Mutating a minibinder against an Actinomycetota antitoxin

Target antitoxin sequence: MNEKLDAISDQLRTISDDLADIAIEALREAIDDKEFSGKRPEVERRVTRARRAVDKAAGILNESPGPSSP

Starting 87-residue minibinder: MAEEEIEKLIKKMKKKLKELEREGPDSDNAQDVVRSYISDLKEELKEYKKEGNEKLAENILEQAKVYVKMVKEIIDHVRRRRRRRRR

Structure prediction before any mutation:
Amino acid sequence: MNEKLDAISDQLRTISDDLADIAIEALREAIDDKEFSGKRPEVERRVTRARRAVDKAAGILNESPGPSSP
Amino acid sequence: MAEEEIEKLIKKMKKKLKELEREGPDSDNAQDVVRSYISDLKEELKEYKKEGNEKLAENILEQAKVYVKMVKEIIDHVRRRRRRRRR
Repeated sequence: MNEKLDAISDQLRTISDDLADIAIEALREAIDDKEFSGKRPEVERRVTRARRAVDKAAGILNESPGPSSP
Repeated sequence: MAEEEIEKLIKKMKKKLKELEREGPDSDNAQDVVRSYISDLKEELKEYKKEGNEKLAENILEQAKVYVKMVKEIIDHVRRRRRRRRR
């Protein structure tokens, strides 16, 4: 049981890294663009929101009983 | 509290913005991006202060953590670009 959750958590972390790479590449291209609009690219905004959800899910799977009392 | 942690992360990003300003005019686009992240968090924190909603505060905190990571990557990109150009 825990091994399956650990495996899923690892997959989520991999997805988070891939999403981060996509967002960072979009930012790098925009920052290097001489005709930069002053606004973050739409793809970066969308991917950054998606990454938050993935990181949250991974965090839920890795929760330990220690911080169970808010 | 989550609010205090969010404020701390905003201060961290403002500190990173000052680091970018030291990189000179080649970092103007990066500065605009960092300012956008800071502005987004400040708007959400303002809404939290009005409502006092703990779920909102937790969402803002997670968002701030992601934004800090993005800001760090932006600064790293600018510094690597400058080294390659050797200006």

The site was mostly helical. Target Ala23, Ile24, Leu27 and Ile31 formed a hydrophobic strip, bordered by target Arg28, Asp32 and a loop carrying Phe36 and Arg40. Another helical stretch of the target presented Glu44, Thr48, Arg51 and Arg52. The binder met this surface with its second and third helices. All complexes here were modelled and all outcomes predicted from them, with nothing measured. Below, residues belong to the binder unless marked as the target's.

1. With valine 33 to isoleucine and methionine 70 to glutamine, the binder was predicted to grip about as tightly as the start, which remained the working design. Ile33 kept target Leu27 and traded target Arg40 for Ile31. The more polar Gln70 still lay against target Ile24 but lost target Ala23.

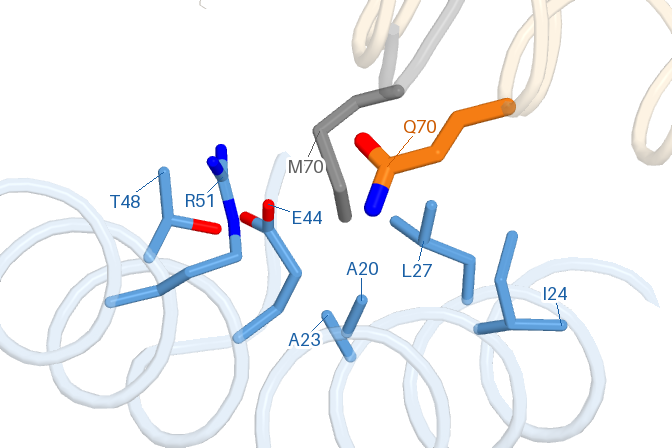
Methionine 70 to glutamine near target Ala23 and Ile24, with the old side chain gray, the new one orange and target residues blue. Dashes in these pictures mark polar contacts in a single prediction; the discussion ignores those that don't recur across predictions.

2. The candidate combining methionine 70 to glutamate, histidine 77 to phenylalanine, and arginines 80 and 81 to glutamine performed far worse than the working design in the model. It could not be placed reliably. Plausible causes were a charge facing the hydrophobic strip and the removal of both polar partners of target Asp32.

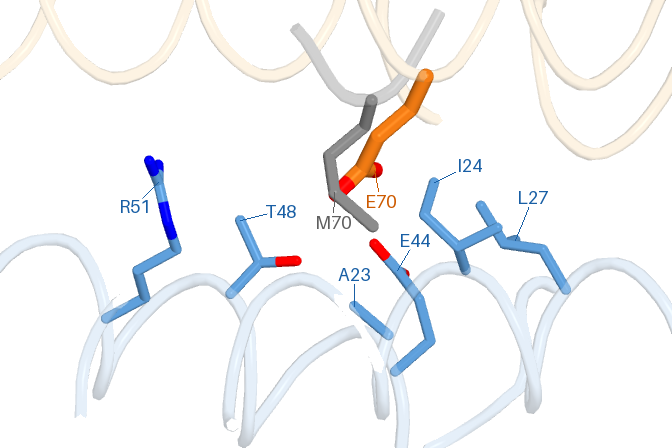
Methionine 70 to glutamate near target Ala23, Ile24 and Leu27.

3. The mutations were tyrosine 37 to aspartate, asparagine 59 to aspartate, valine 66 to tyrosine and lysine 69 to glutamine; the predicted hold was neither tighter nor looser. Asp37 and Asp59 formed salt bridges with target Arg40 and Arg52 respectively, and Tyr66 hydrogen-bonded to target Glu44 and Thr48. Asp40 lost its own bridge to target Arg40, so gains and losses may have cancelled.

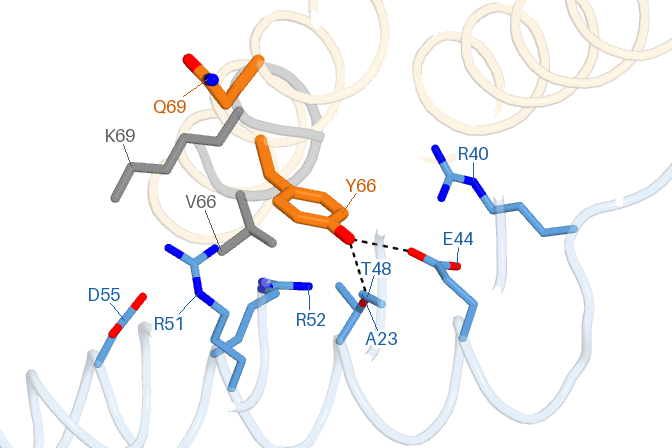
Valine 66 to tyrosine and lysine 69 to glutamine near target Glu44, Thr48 and Arg51.

4. Carrying aspartate 40 to glutamine, tyrosine 67 to phenylalanine, histidine 77 to tyrosine and arginine 81 to lysine, the binder improved in predicted binding and became the working design. On the third helix, Tyr77 kept the hydrogen bond to target Asp32 and spread its packing from target Arg28 onto Ile31 and Asp32. The larger ring may have helped, though it was not tested alone. Gln40 held target Arg40 by a hydrogen bond in place of a salt bridge, while Phe67 and Lys81 preserved the earlier contacts.

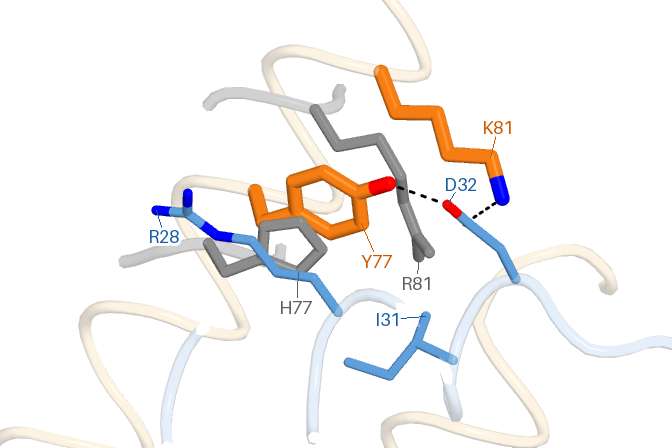
Histidine 77 to tyrosine and arginine 81 to lysine near target Arg28, Ile31 and Asp32.

5. In silico, affinity declined with aspartate 32 to serine, glutamine 63 to asparagine, glutamate 73 to aspartate and isoleucine 74 to methionine. All four positions kept their partners, so the cost may have been indirect: Tyr37 left target Leu27, and binder Glu44 lost its salt bridge to target Arg52.

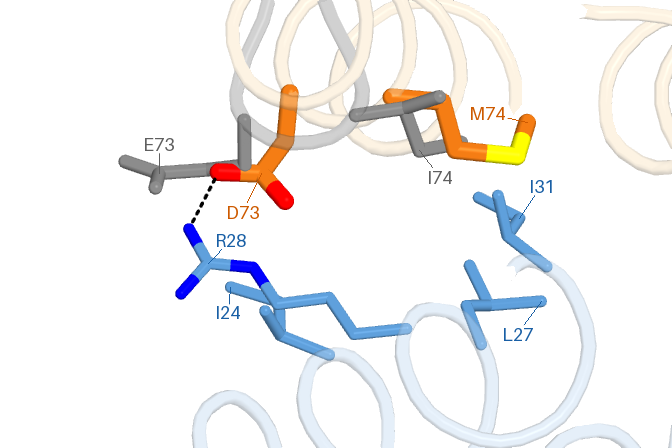
Isoleucine 74 to methionine and glutamate 73 to aspartate near target Ile24, Leu27, Arg28 and Ile31.

6. After lysine 8 to alanine, aspartate 32 to lysine, tyrosine 37 to tryptophan and glutamine 63 to leucine, the expected grip roughly matched the working design's. Trp37 reproduced the tyrosine's packing and its hydrogen bond to target Glu44, and Leu63 stayed on target Arg52. Lys32 added target Phe36, while Met70 lost target Ala23 and Leu27. Position 8 lay outside the interface.

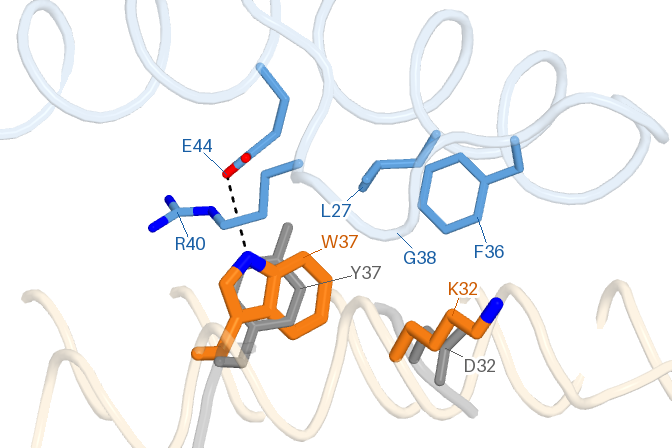
Tyrosine 37 to tryptophan and aspartate 32 to lysine near target Phe36, Arg40 and Glu44.

7. The form with tyrosine 37 to leucine, asparagine 59 to arginine, phenylalanine 67 to tyrosine and tyrosine 77 to arginine was predicted to perform worse. Leu37 kept only target Leu27, and Arg77 only target Asp32. The binder shifted, and Asn29 lost its bonds to the backbone of target Ala30 and Ile31. New salt bridges, including those from Arg59 to target Asp17 and Asp55, apparently did not compensate.

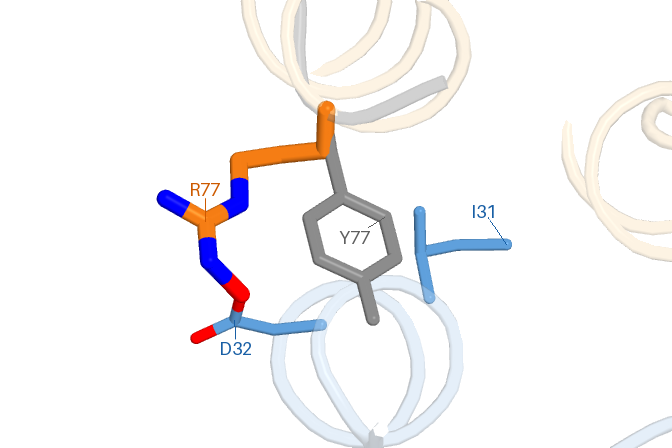
Tyrosine 77 to arginine near target Ile31 and Asp32, with the old binder overlaid on the new pose.

8. Glutamine 63 to leucine came with valine 66 to asparagine, and the computed hold was tighter; both joined the working design. Leu63 still rested on target Arg52. Asn66 kept valine's packing on target Arg51 and added hydrogen bonds to target Arg51 and Asp55, suggesting that an amide suited this charged patch. Glu62 also gained a salt bridge to target Arg13, and the credit could not be divided between the mutations.

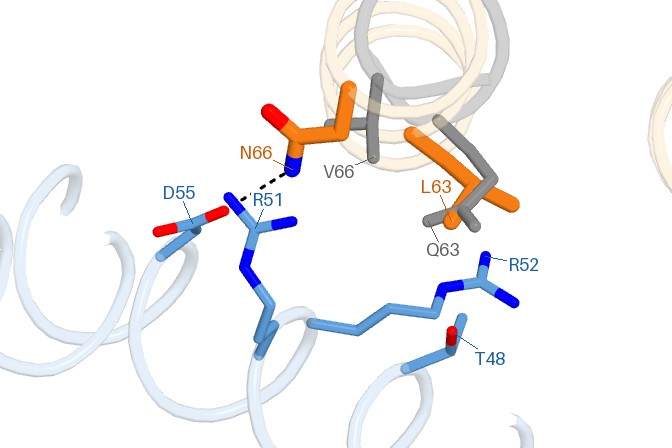
Valine 66 to asparagine and glutamine 63 to leucine near target Arg51, Arg52 and Asp55.

9. Carrying glutamate 23 to methionine, valine 33 to isoleucine, glutamate 51 to threonine and asparagine 59 to serine, the binder improved in modelled binding, and all four were kept. Ile33, on the second helix, reached target Phe36 as well as Leu27. Ser59 retained the hydrogen bond to target Arg52, and positions 23 and 51 made no lasting contact. Ile33 had also appeared in the neutral first candidate, so the source of the gain was unclear.

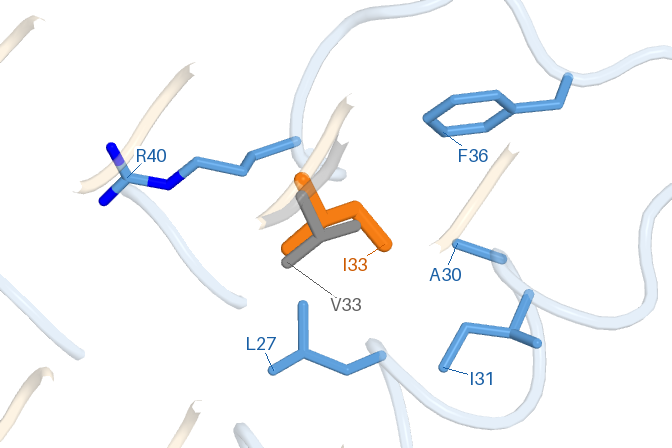
Valine 33 to isoleucine near target Leu27 and Phe36.

10. Computed affinity fell sharply with isoleucine 33 to phenylalanine, isoleucine 60 to methionine, asparagine 66 to serine and methionine 70 to arginine. Phe33 touched much more of the target loop, but Asn29 lost its bonds to the backbone of target Ile31 and Asp33. Arg70 paired with target Glu44, yet gave up target Ala23 and Leu27 and approached the positive target Arg40 and Arg51. Ser66 bonded to target Arg51 instead of Asp55. Crowding and charge repulsion may both have contributed.

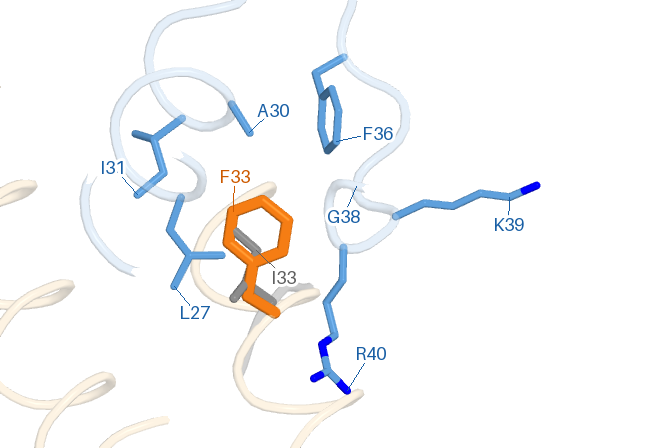
Isoleucine 33 to phenylalanine near target Leu27, Ile31 and Phe36.

11. With alanine 30 to proline, glutamine 40 to tryptophan, leucine 63 to methionine and valine 78 to phenylalanine, the binder was expected to grip far more loosely. No dependable complex emerged. Proline may have strained the second helix, and tryptophan was a bulky replacement for an amide bonded to target Arg40.

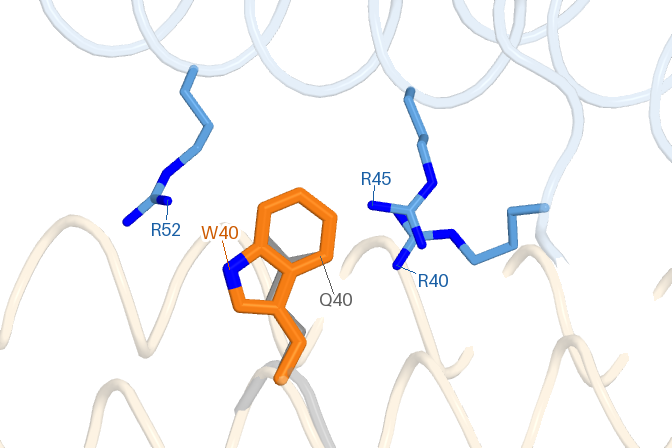
Glutamine 40 to tryptophan near target Arg40, Arg45 and Arg52, overlaid on the earlier pose.

12. The candidate with alanine 30 to proline, isoleucine 33 to leucine, glutamate 62 to alanine and leucine 63 to alanine performed far worse in the prediction. Pro30 and Leu33 kept their hydrophobic partners, but the alanines gave up the bridge to target Arg13 and most of the packing on target Arg52. Binder Glu44 also lost that arginine. These losses, or strain from proline, could explain the drop.

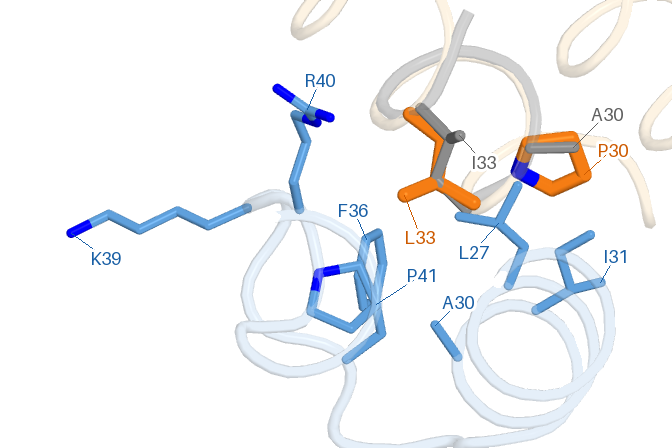
Isoleucine 33 to leucine and alanine 30 to proline near target Leu27, Ile31 and Phe36.

13. The mutations were asparagine 29 to tyrosine, serine 36 to tryptophan, glutamate 44 to serine and methionine 70 to phenylalanine; the predicted hold was far looser. The binder's placement was too uncertain to read contacts. Asn29 had bonded to the target backbone and Ser36 to target Arg40, close polar fits that large rings probably could not reproduce.

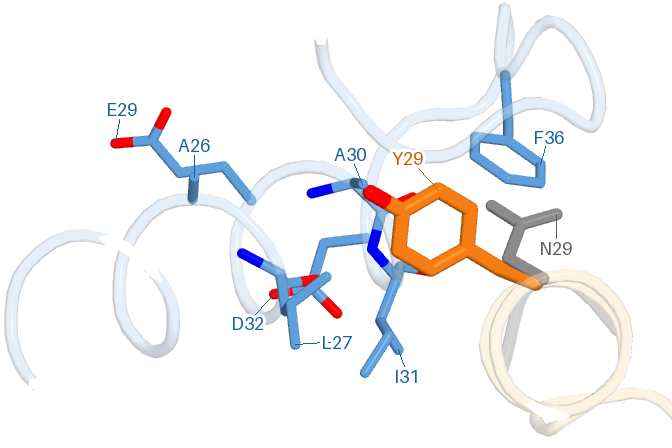
Asparagine 29 to tyrosine near target Ala30, Ile31 and Phe36, overlaid on the earlier pose.

14. Carrying asparagine 29 to valine, isoleucine 33 to tryptophan, tyrosine 37 to asparagine and tyrosine 77 to tryptophan, the binder was severely impaired in predicted binding. Val29 had no amide to offer the target backbone, Asn37 only grazed target Arg40, and Trp77 lost target Asp32. Trp33 took over the hydrogen bond to target Glu44, which was apparently not enough.

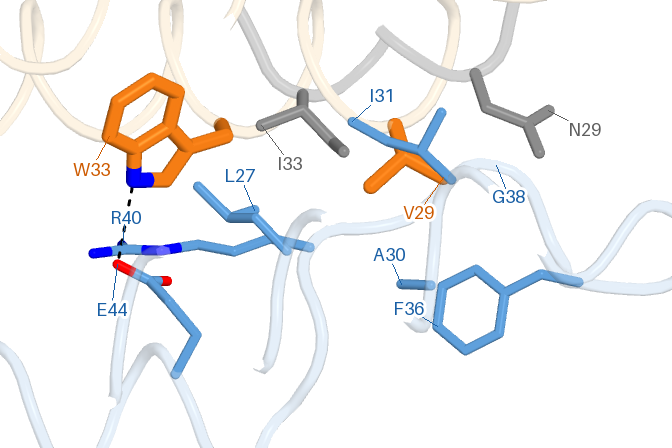
Asparagine 29 to valine and isoleucine 33 to tryptophan near target Ile31, Phe36 and Glu44.

15. In silico, affinity declined with tyrosine 37 to phenylalanine, glutamate 44 to aspartate, methionine 70 to isoleucine and glutamate 73 to methionine. Phe37 packed as before but lacked the hydroxyl for target Glu44. Branched Ile70 scarcely reached the hydrophobic strip, and Met73 forfeited a salt bridge to target Arg28. Asp44 still paired with target Arg52, making the other three likelier causes.

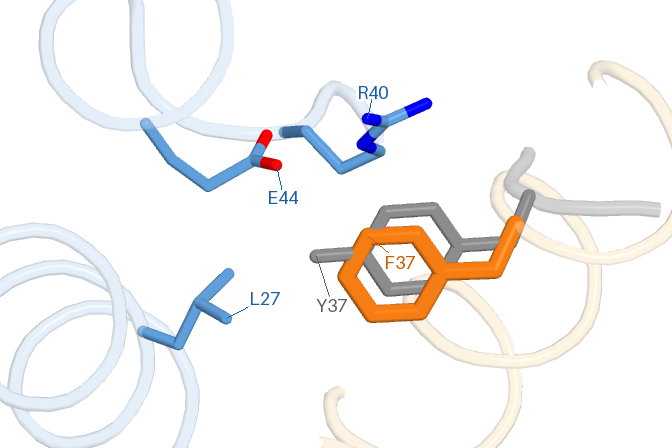
Tyrosine 37 to phenylalanine near target Leu27, Arg40 and Glu44.

16. After aspartate 32 to glutamate and leucine 56 to arginine, the modelled grip was about as tight as the working design's, and neither was kept. The longer acid still leaned on target Phe36, and position 56 had no stable contact in either form.

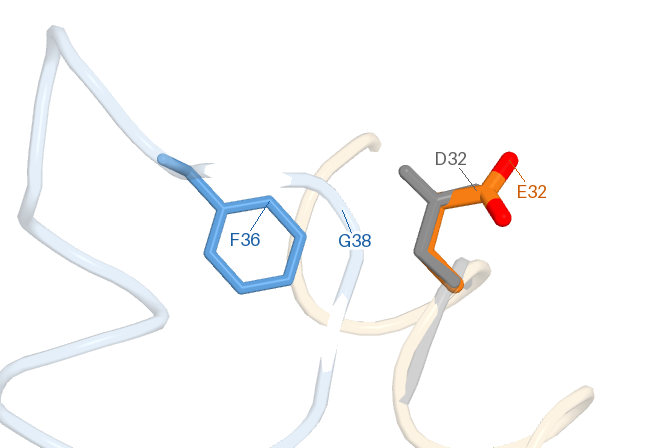
Aspartate 32 to glutamate near target Phe36 and Gly38.

17. The form with asparagine 29 to histidine, isoleucine 33 to glutamine, tyrosine 37 to valine and lysine 81 to phenylalanine was predicted to perform far worse. It yielded no trustworthy arrangement. Replacing the partners of the target's backbone, Leu27, Glu44 and Asp32 at once probably removed too much support.

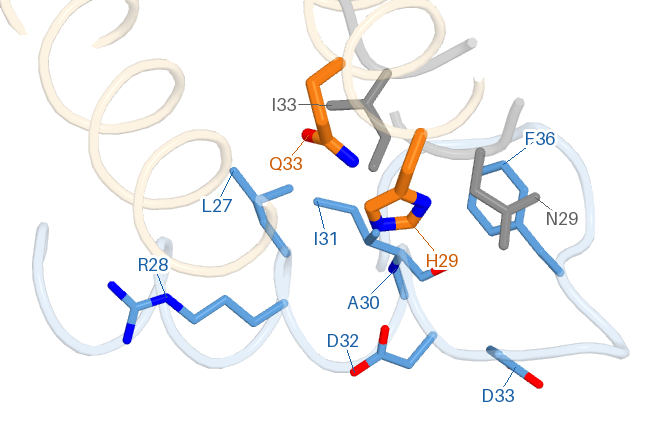
Isoleucine 33 to glutamine and asparagine 29 to histidine near target Leu27, Ile31 and Phe36, overlaid on the earlier pose.

18. Alanine 30 to methionine came with glutamate 62 to proline, and the computed hold was looser. Met30 added target Phe36, while Pro62 exchanged the bridge to target Arg13 for contacts with target Arg51 and Asp55. The binder moved, and Asn29 again let go of target Ala30 and Ile31. Either the added bulk or a proline within the third helix might have caused the shift.

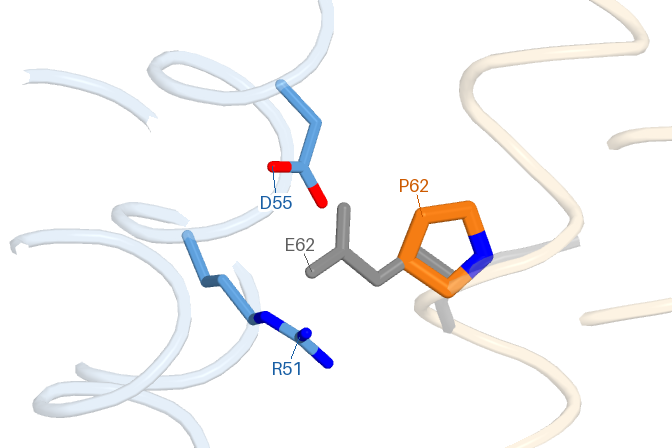
Glutamate 62 to proline near target Arg51 and Asp55, with the old binder overlaid on the new pose.

19. Carrying lysine 69 to glycine and isoleucine 74 to valine, the binder was essentially unchanged in predicted binding, and the working design stood. Position 69 had no persistent partner, and the smaller Val74 still reached target Leu27 and Ile31.

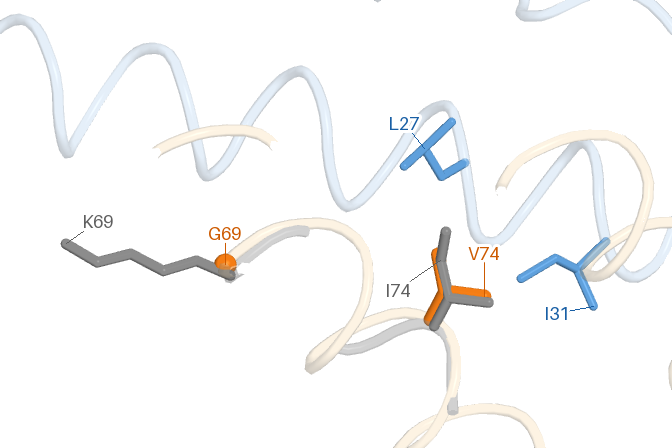
Isoleucine 74 to valine and lysine 69 to glycine near target Leu27 and Ile31.

The best design was candidate 9, which included the mutations from candidates 4 and 8. It was predicted to bind far better than the start, with a confidently modelled interface.

Final sequence: MAEEEIEKLIKKMKKKLKELERMGPDSDNAQDIVRSYISQLKEELKEYKKTGNEKLAESILELAKNFVKMVKEIIDYVRRKRRRRRR

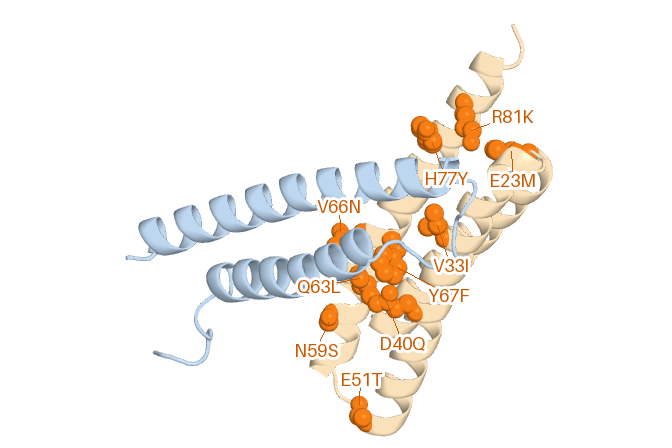
The final complex, with the target pale blue, the binder pale orange and side chains that differ from the start as orange spheres.

On the binder's second helix, the predictions favored an asparagine at 29 for the backbone of target Ala30, Ile31 and Asp33, a small alanine at 30, and a medium aliphatic residue at 33. Polar Ser36 and Gln40 suited target Arg40, and position 37 did well with a ring able to hydrogen-bond to target Glu44. On the third helix, they favored flexible Met70 and a branched hydrophobe at 74 over the strip, with Glu73 facing target Arg28, and Tyr77 and Lys81 facing target Asp32. Leu63, Asn66 and Phe67 met target Arg52, Asp55 and Thr48 respectively, supported by salt bridges from binder Glu44 and Glu62.

The predictions disfavored candidates that replaced Asn29, put an aromatic ring at 33 or a charge at 70, or introduced proline into an interface helix. Because every candidate carried several mutations, these preferences remain inferences. Extra contacts did not rescue predicted binding when Asn29 lost its hydrogen bonds to the target backbone.